The binding site on this target, a DUF2513 domain-containing protein from Bacillota, poses a mixed chemical problem. Its helices expose leucines among lysines, glutamates and other polar side chains, and the chain ends in a short glycine-leucine tail. A binder has to cover the greasy patches while accommodating the charges and backbone groups around them.

Target sequence: MKLNINCVRDTLIALENMSSLEDGLTPKYLSIEDFENNQNTSKYSKKEIVYTLKKLKEGGLIIANFQYADNELYMATITELTYEGHQYLETISNSKIFDMAMNKLDELGSGVTLDILKALCTKLLKEKLGL

Starting minibinder, 91 residues: QSFDEYRKEFQERKGVNFEEYSEEELEESSAQVGLKPISEVDFSSKEEAEEYMEEFREAFLAAKHLLSDEEKEKVFARMALAEKKFKRANQ

Co-folded model of the target and the binder:
């Protein structure tokens, strides 16, 4: 299964929006169903949402736990973006820059990693700033 | 936090005020090769100039955690230059 960078961005946005502490003290635990119902991520299949969340966890961008029983996903809890996750989302959040990055990656035709997407968005942002 | 708030904090920390610099000083402080975006902007067009400056602010907010203080200084000098050109063109 191939990383979908639109799903990456939409999932990070959805998590940022949903991960509020209700009274500032109690963390909100999110499920896969919360992402299936979120306006930013409901267009993706459950399979694609789960794959993206697992890759974001492996990349250190989110706090999440996935538990399996009998080769089936038994429980998933997602809580928040990590410090690096917030910074990563900031880097890819500008929609014009992200769209430009998407177009360049489509031209390359290669598989995309989280690091490649970040590097390209960083380059485009610095070019926009004249750096 | 907004672009203006980050600039104010930077200016207080460094003891500078980019608004007090001349355009020549700002061009020197923002020195770069191929700064075509500012030279291509019609600052007498209020819509075009405001769009340029807003896109510049948005790019900074997305990049701020990636920038050194030296890079931030160039960015803030460049925005101050754009603001002066806009003010002059729309007096």

Every structure and outcome here is a prediction, with no measured affinity behind it. At the start, binder helix 4 lies along the target's Leu125 and Leu129 and reaches Glu90 and Thr91, while helix 5 meets the tail at Leu131. Each mutant carries one or two swaps in the binder and is compared with the parent, the best design so far.

## Mutant 1: p.Val33Pro

Val33, in binder helix 3, has no lasting contact with the target. The swap is predicted to be beneficial, and this mutant becomes the parent. Proline makes no lasting contact either, so the contacts leave the gain unexplained.

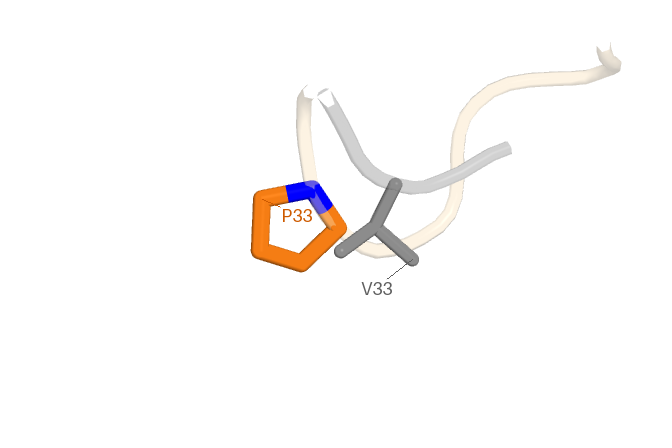
The p.Val33Pro site, with no target residue near enough to draw; in close-ups the old side chain is gray, the new one orange and target residues blue. Only one of the repeated predictions is pictured each time, with dashes for its possible hydrogen bonds; only those that persist from model to model count as bonds in the text.

## Mutant 2: p.Leu66Asn

Leu66, in helix 4, rests against target Thr122. Computed binding goes down, and the parent stays. Asparagine still meets Thr122, but the binder's neighboring His65 loses target Thr91 and its hydrogen bond to the Gln87 backbone. A nonpolar residue here probably helps seat this end of the helix.

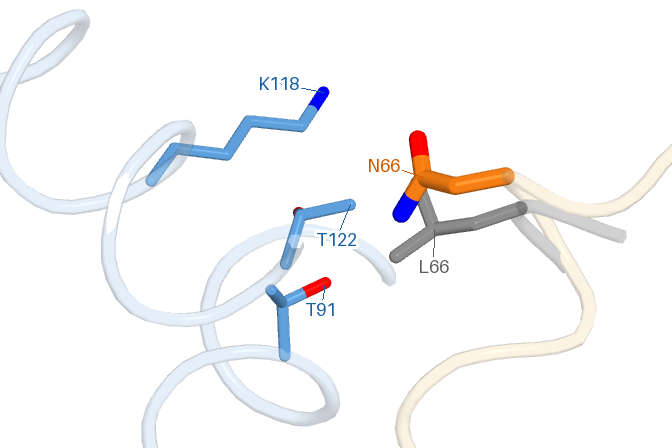
The p.Leu66Asn swap with target Thr91, Lys118 and Thr122.

## Mutant 3: p.Ala63Gly and p.Glu71Pro

Ala63, in helix 4, touches target Leu125; Glu71, in helix 5, forms a salt bridge with target Lys126 and touches Leu131. The mutant is far less likely to bind, by the model, and is dropped. No reliable bound arrangement emerges. Glycine and proline can each destabilize a helix, and the acid is gone too, so either swap could be responsible.

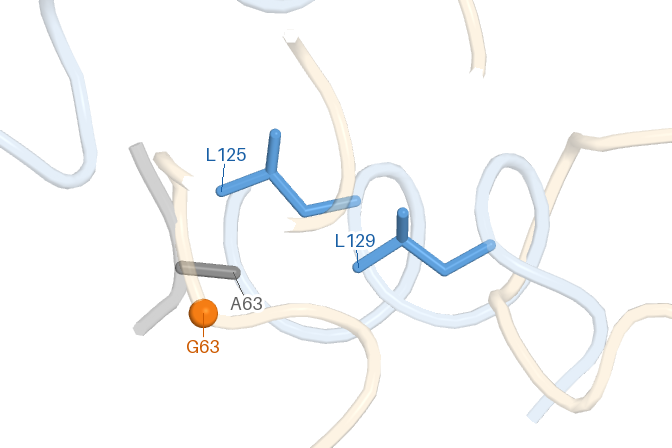
The p.Ala63Gly swap, laid onto the parent's pose, with target Leu125 and Leu129.

## Mutant 4: p.Phe56Arg and p.Ala62Asn

Both sit in helix 4, Phe56 against target Leu129 and Ala62 against Leu125. The pair scores above the parent, and both swaps are carried forward. Each keeps its leucine contact. Arg56 adds hydrogen bonds to the target backbone at Lys128 and Leu129, while Asn62 bonds to Asn94 and the Glu90 backbone. Satisfying polar groups without giving up packing is the likely benefit, though the two contributions cannot be separated.

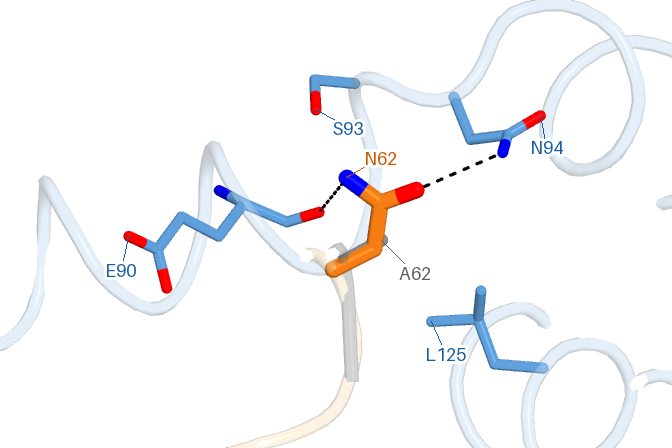
The p.Ala62Asn swap with target Glu90, Ser93, Asn94 and Leu125.

## Mutant 5: p.Glu28Lys and p.Leu61Ala

Glu28, in helix 2, only grazes target Gly130, and Leu61, in helix 4, only grazes Glu90. The swaps are predicted to be neutral and are not kept. Lys28 has no persistent partner and Ala61 remains marginal, suggesting that these rim positions contribute little.

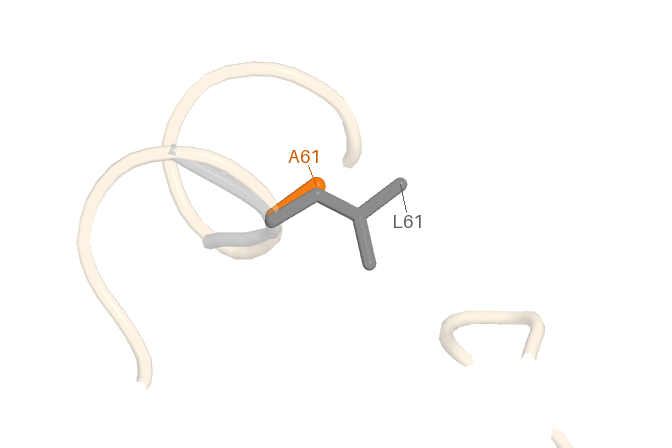
The p.Leu61Ala site, with no target residue near enough to draw.

## Mutant 6: p.Arg78Leu

Arg78, in helix 5, lies against target Gly130 and hydrogen-bonds to its backbone. Computed binding is about unchanged, so arginine stays. Leucine loses that bond and just brushes target Leu129, while binder Ala31 picks up Gly130. The hydrogen bond appears dispensable, perhaps because water can replace it.

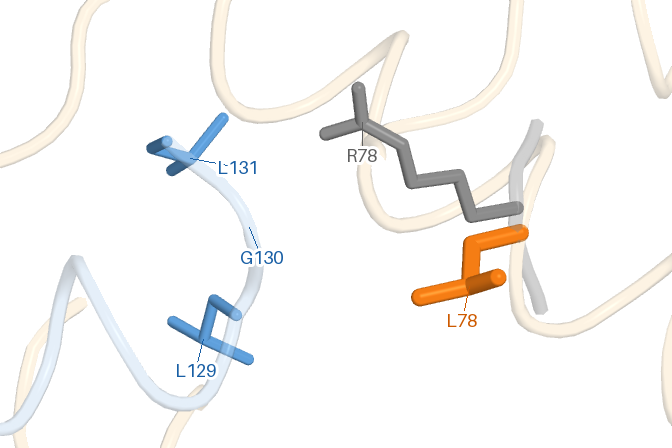
The p.Arg78Leu swap with target Leu129, Gly130 and Leu131.

## Mutant 7: p.Pro37Gln and p.Ala80Met

Neither Pro37, in helix 3, nor Ala80, in helix 5, stays in touch with the target. The mutant scores level with the parent and is set aside. Neither new side chain finds a steady partner, which fits the flat result.

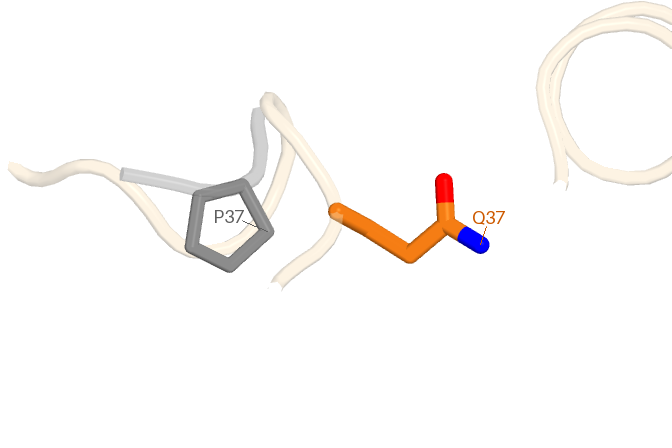
The p.Pro37Gln site, with the old binder laid onto the new pose and no target residue near enough to draw.

## Mutant 8: p.Glu50Gln

Glu50, in helix 4, makes no regular contact with the target. Removing its charge is predicted to be harmless, and the parent stands. Glutamine also stays clear of the target, so this charge seems to matter little.

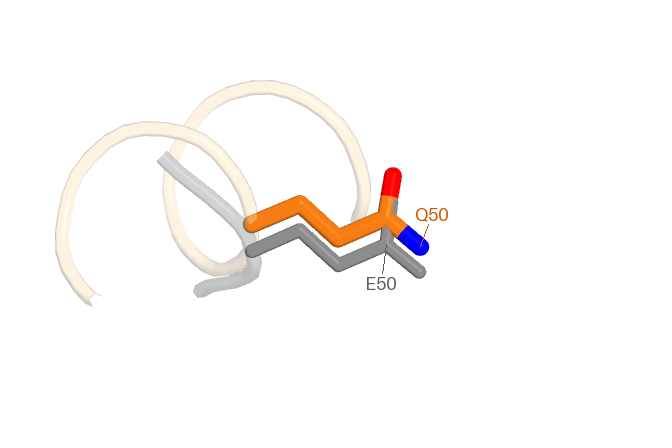
The p.Glu50Gln site, with no target residue near enough to draw.

## Mutant 9: p.Glu28Ala and p.Leu67Tyr

Glu28 skims target Gly130; Leu67, in the loop between helices 4 and 5, nestles against target Lys126 and Leu131. The pair is predicted to be strongly deleterious and is discarded. Ala28 has no steady contact. Tyr67 also reaches target Leu129, but the salt bridge from binder Glu71 to Lys126 disappears. Since position 28 tolerated lysine, crowding by the ring is the likelier cause.

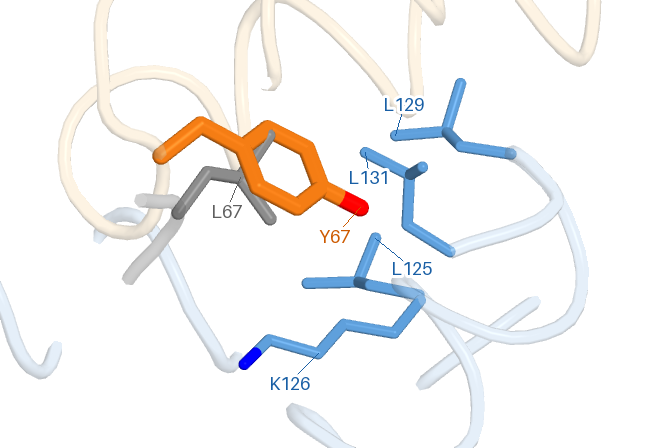
The p.Leu67Tyr swap with target Leu125, Lys126, Leu129 and Leu131.

## Mutant 10: p.Gln32Leu and p.Leu67Phe

Gln32, in helix 3, touches target Glu127, and Leu67 again starts against Lys126 and Leu131. Computed binding goes down sharply, and neither swap is kept. Leu32 shifts to the target's tail, Phe67 adds Leu129, and binder Asn62 loses its bond to the Glu90 backbone. A second aromatic at 67 again suggests a poor fit, although Leu32 may share the blame.

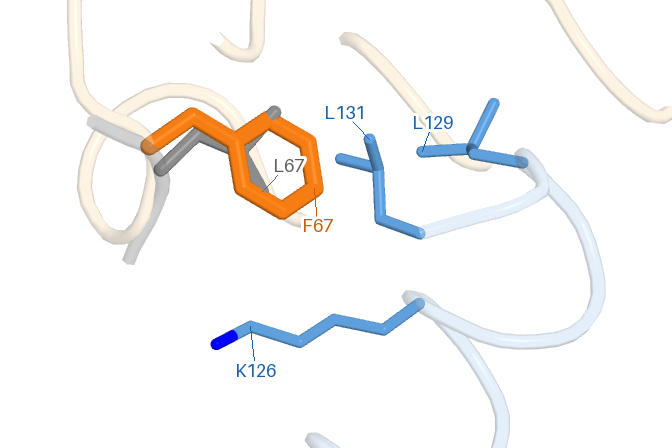
The p.Leu67Phe swap with target Lys126, Leu129 and Leu131.

## Mutant 11: p.Ala59Gly and p.Glu71Lys

Ala59, in helix 4, sits against target Lys128 and Leu129, while Glu71 pairs with Lys126 and touches Leu131. This mutant scores far below the parent, which stays. Gly59 makes only glancing contacts, and Lys71 keeps Leu131 but loses the salt bridge. Binder Lys64 also parts from target Glu90. Lost packing and a positive charge near Lys126 could both contribute.

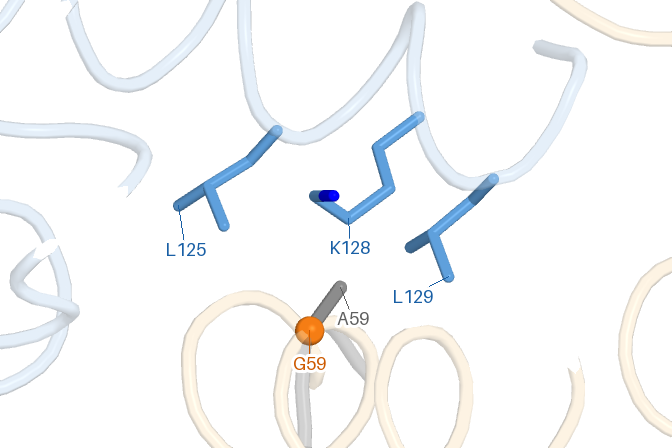
The p.Ala59Gly swap with target Leu125, Lys128 and Leu129.

## Mutant 12: p.Gln32Lys and p.Asn62Ala

Gln32 touches target Glu127; Asn62 meets Leu125 and bonds to Asn94 and the Glu90 backbone. By the model, the mutant is less likely to bind, so it is dropped. Lys32 keeps Glu127 and gains a bond to the target's Leu131 backbone, while Ala62 retains only Leu125. Losing the amide's hydrogen bonds is the likely cost, though that swap is not isolated.

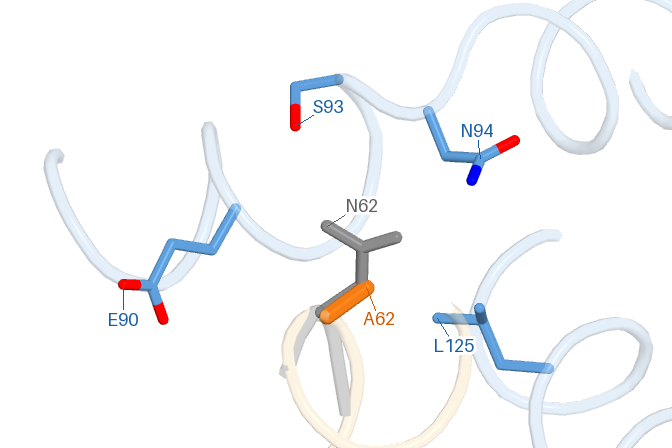
The p.Asn62Ala swap with target Glu90, Ser93, Asn94 and Leu125.

## Mutant 13: p.Ala63Gln and p.His65Tyr

Ala63 touches target Leu125; His65, also in helix 4, hydrogen-bonds to target Glu90, Thr91 and the Gln87 backbone. The combination is predicted to be very harmful and is not kept. Gln63 spreads across target Leu125, Lys126 and Leu129. Tyr65 keeps the bonds to Gln87 and Thr91 but not Glu90, and binder Lys64 loses Glu90 too. Either larger residue may disturb a close fit.

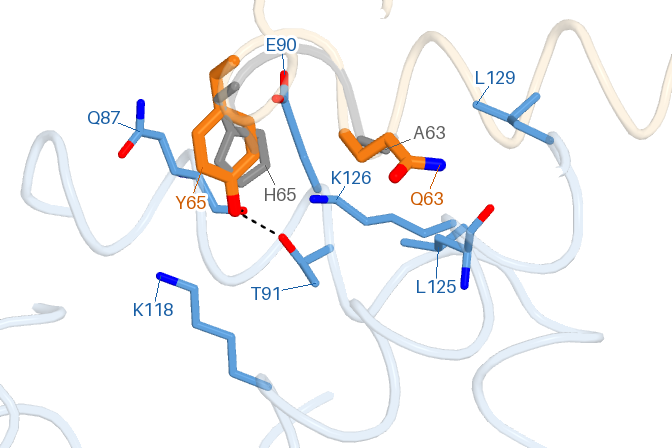
The p.His65Tyr and p.Ala63Gln swaps with target residues including Gln87, Glu90, Thr91, Leu125 and Leu129.

## Mutant 14: p.Ser2Thr and p.Pro37Gln

Ser2, in the N-terminal loop, and Pro37 both lack steady target contacts. Computed binding goes up, making this the new parent. Thr2 stays unengaged, but Gln37 bonds to the target's Glu127 backbone. Binder Pro33 now meets target Gly130, and binder Gly34 bonds to it backbone to backbone. Helix 3 seems better seated, although binder Leu35 and Glu51 lose contacts. The same glutamine brought no gain in mutant 7, so it cannot take sole credit.

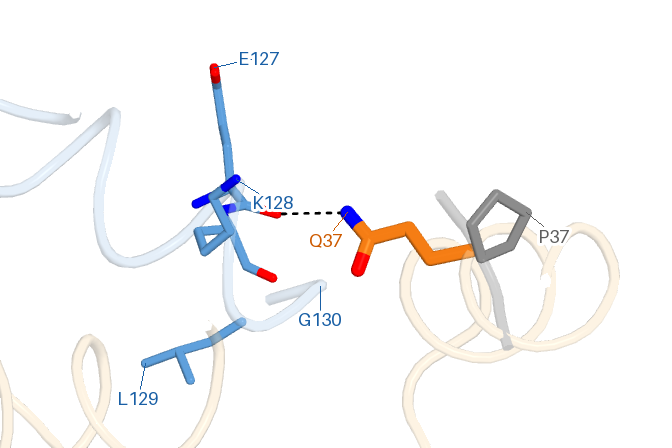
The p.Pro37Gln swap with target Glu127, Lys128, Leu129 and Gly130.

## Mutant 15: p.Phe60Tyr and p.Leu67Ser

Phe60, in helix 4, brushes target Leu129, and Leu67 leans on Lys126. The mutant is much less likely to bind, by the model, and is discarded. Tyr60 meets Leu129 more fully, but Ser67 only skims target Leu131, and helix 3 loses its new contacts. Serine may underfill a space that rings overfill, though the added hydroxyl at 60 could also matter.

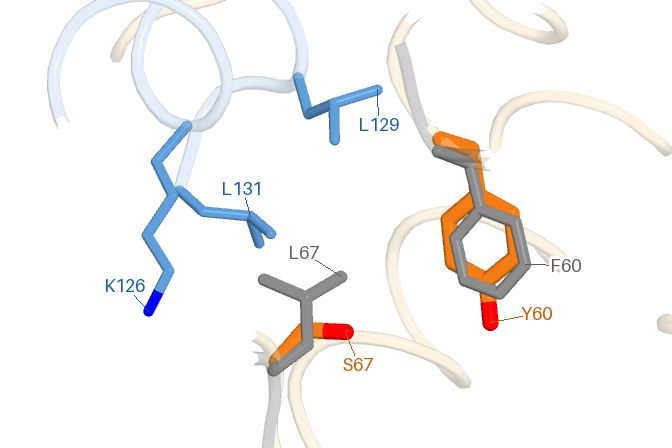
The p.Leu67Ser and p.Phe60Tyr swaps with target Lys126, Leu129 and Leu131.

## Mutant 16: p.Phe60Pro and p.Asn62Tyr

Phe60 lightly contacts target Leu129; Asn62 now bonds to target Ser93 as well as Asn94 and the Glu90 backbone. The pair is predicted to be severely deleterious, and the parent stays. Pro60 touches Leu129. Tyr62 covers Ser93, Asn94 and Leu125 without hydrogen-bonding, and helix 3 again loses its new contacts. Both a mid-helix proline and the missing amide are plausible causes.

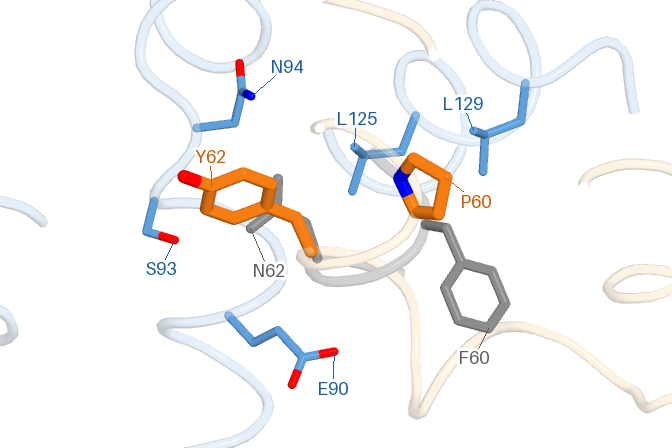
The p.Asn62Tyr and p.Phe60Pro swaps with target Glu90, Ser93, Asn94, Leu125 and Leu129.

## Mutant 17: p.Gln37Met

Gln37 hydrogen-bonds to the target's Glu127 backbone. The mutant scores below the parent, so glutamine stays. Methionine, similar in length but unable to donate that bond, finds no lasting partner, and binder Pro33 and Gly34 lose target Gly130. In this parent the amide probably helps hold helix 3 against the tail.

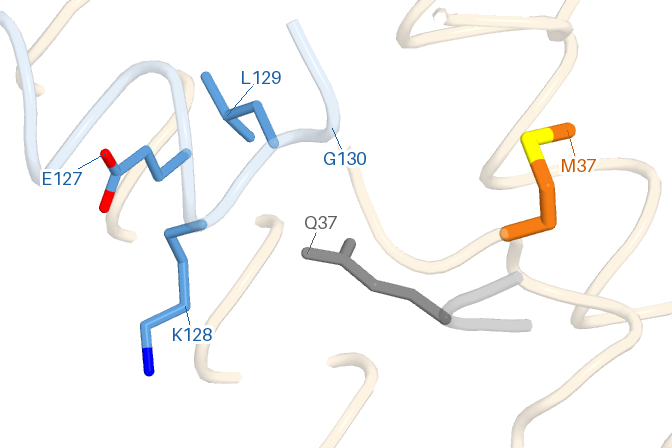
The p.Gln37Met swap with target Glu127, Lys128, Leu129 and Gly130.

## Mutant 18: p.Pro33Leu

Pro33 lies against target Gly130. The swap is predicted to be neutral and is not carried forward. Leucine makes the same contact, so proline's ring does not appear essential here.

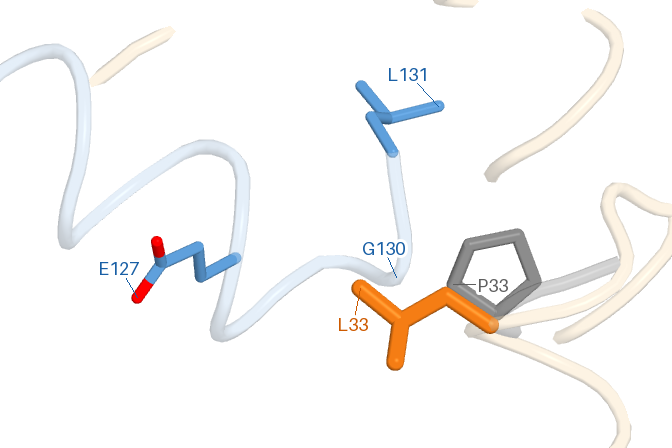
The p.Pro33Leu swap with target Glu127, Gly130 and Leu131.

## What the target wants

The best design is mutant 14, which carries p.Ser2Thr, p.Val33Pro, p.Pro37Gln, p.Phe56Arg and p.Ala62Asn. Its modelled interface is confident, and it is predicted to be far more likely to bind than the starting design.

Final sequence: QTFDEYRKEFQERKGVNFEEYSEEELEESSAQPGLKQISEVDFSSKEEAEEYMEERREAFLNAKHLLSDEEKEKVFARMALAEKKFKRANQ

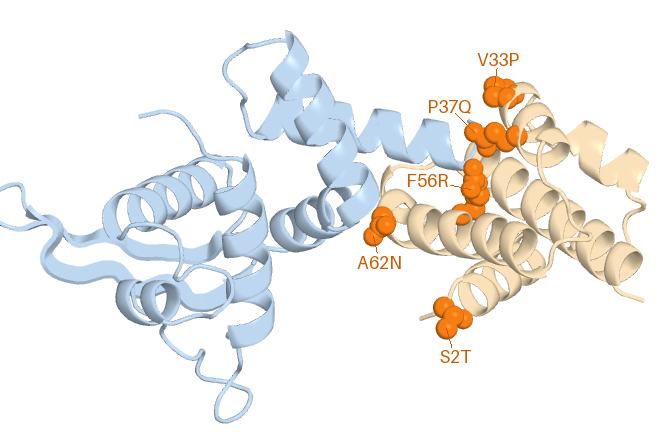
The final complex, with the target pale blue, the binder pale orange and side chains that differ from the start as orange spheres.

The predictions favor a close-fitting nonpolar center: binder Ala59 and Ala63 against target Leu129 and Leu125, Leu66 against Thr122, and Leu67 against Lys126, with the unvaried Val75 covering Leu129 and Leu131. Around it they favor hydrogen-bonding side chains: Asn62 and His65 toward the target's Gln87 to Asn94 stretch, and Gln37 and Arg56 toward its backbone at Glu127 and Lys128. Opposite charges complete the rim, with binder Glu71 facing Lys126, Lys64 facing Glu90, and Glu55 facing Lys96 and Lys128. Binder positions 28, 50, 61, 78 and 80 tolerate change, and 33 accepts proline or leucine.

Single swaps argue against asparagine at 66 and methionine at 37. Paired swaps argue, less specifically, against rings or serine at 67, glycine or proline within helices 4 and 5, extra bulk at 63 or 65, and losing the amide at 62 or the acid at 71.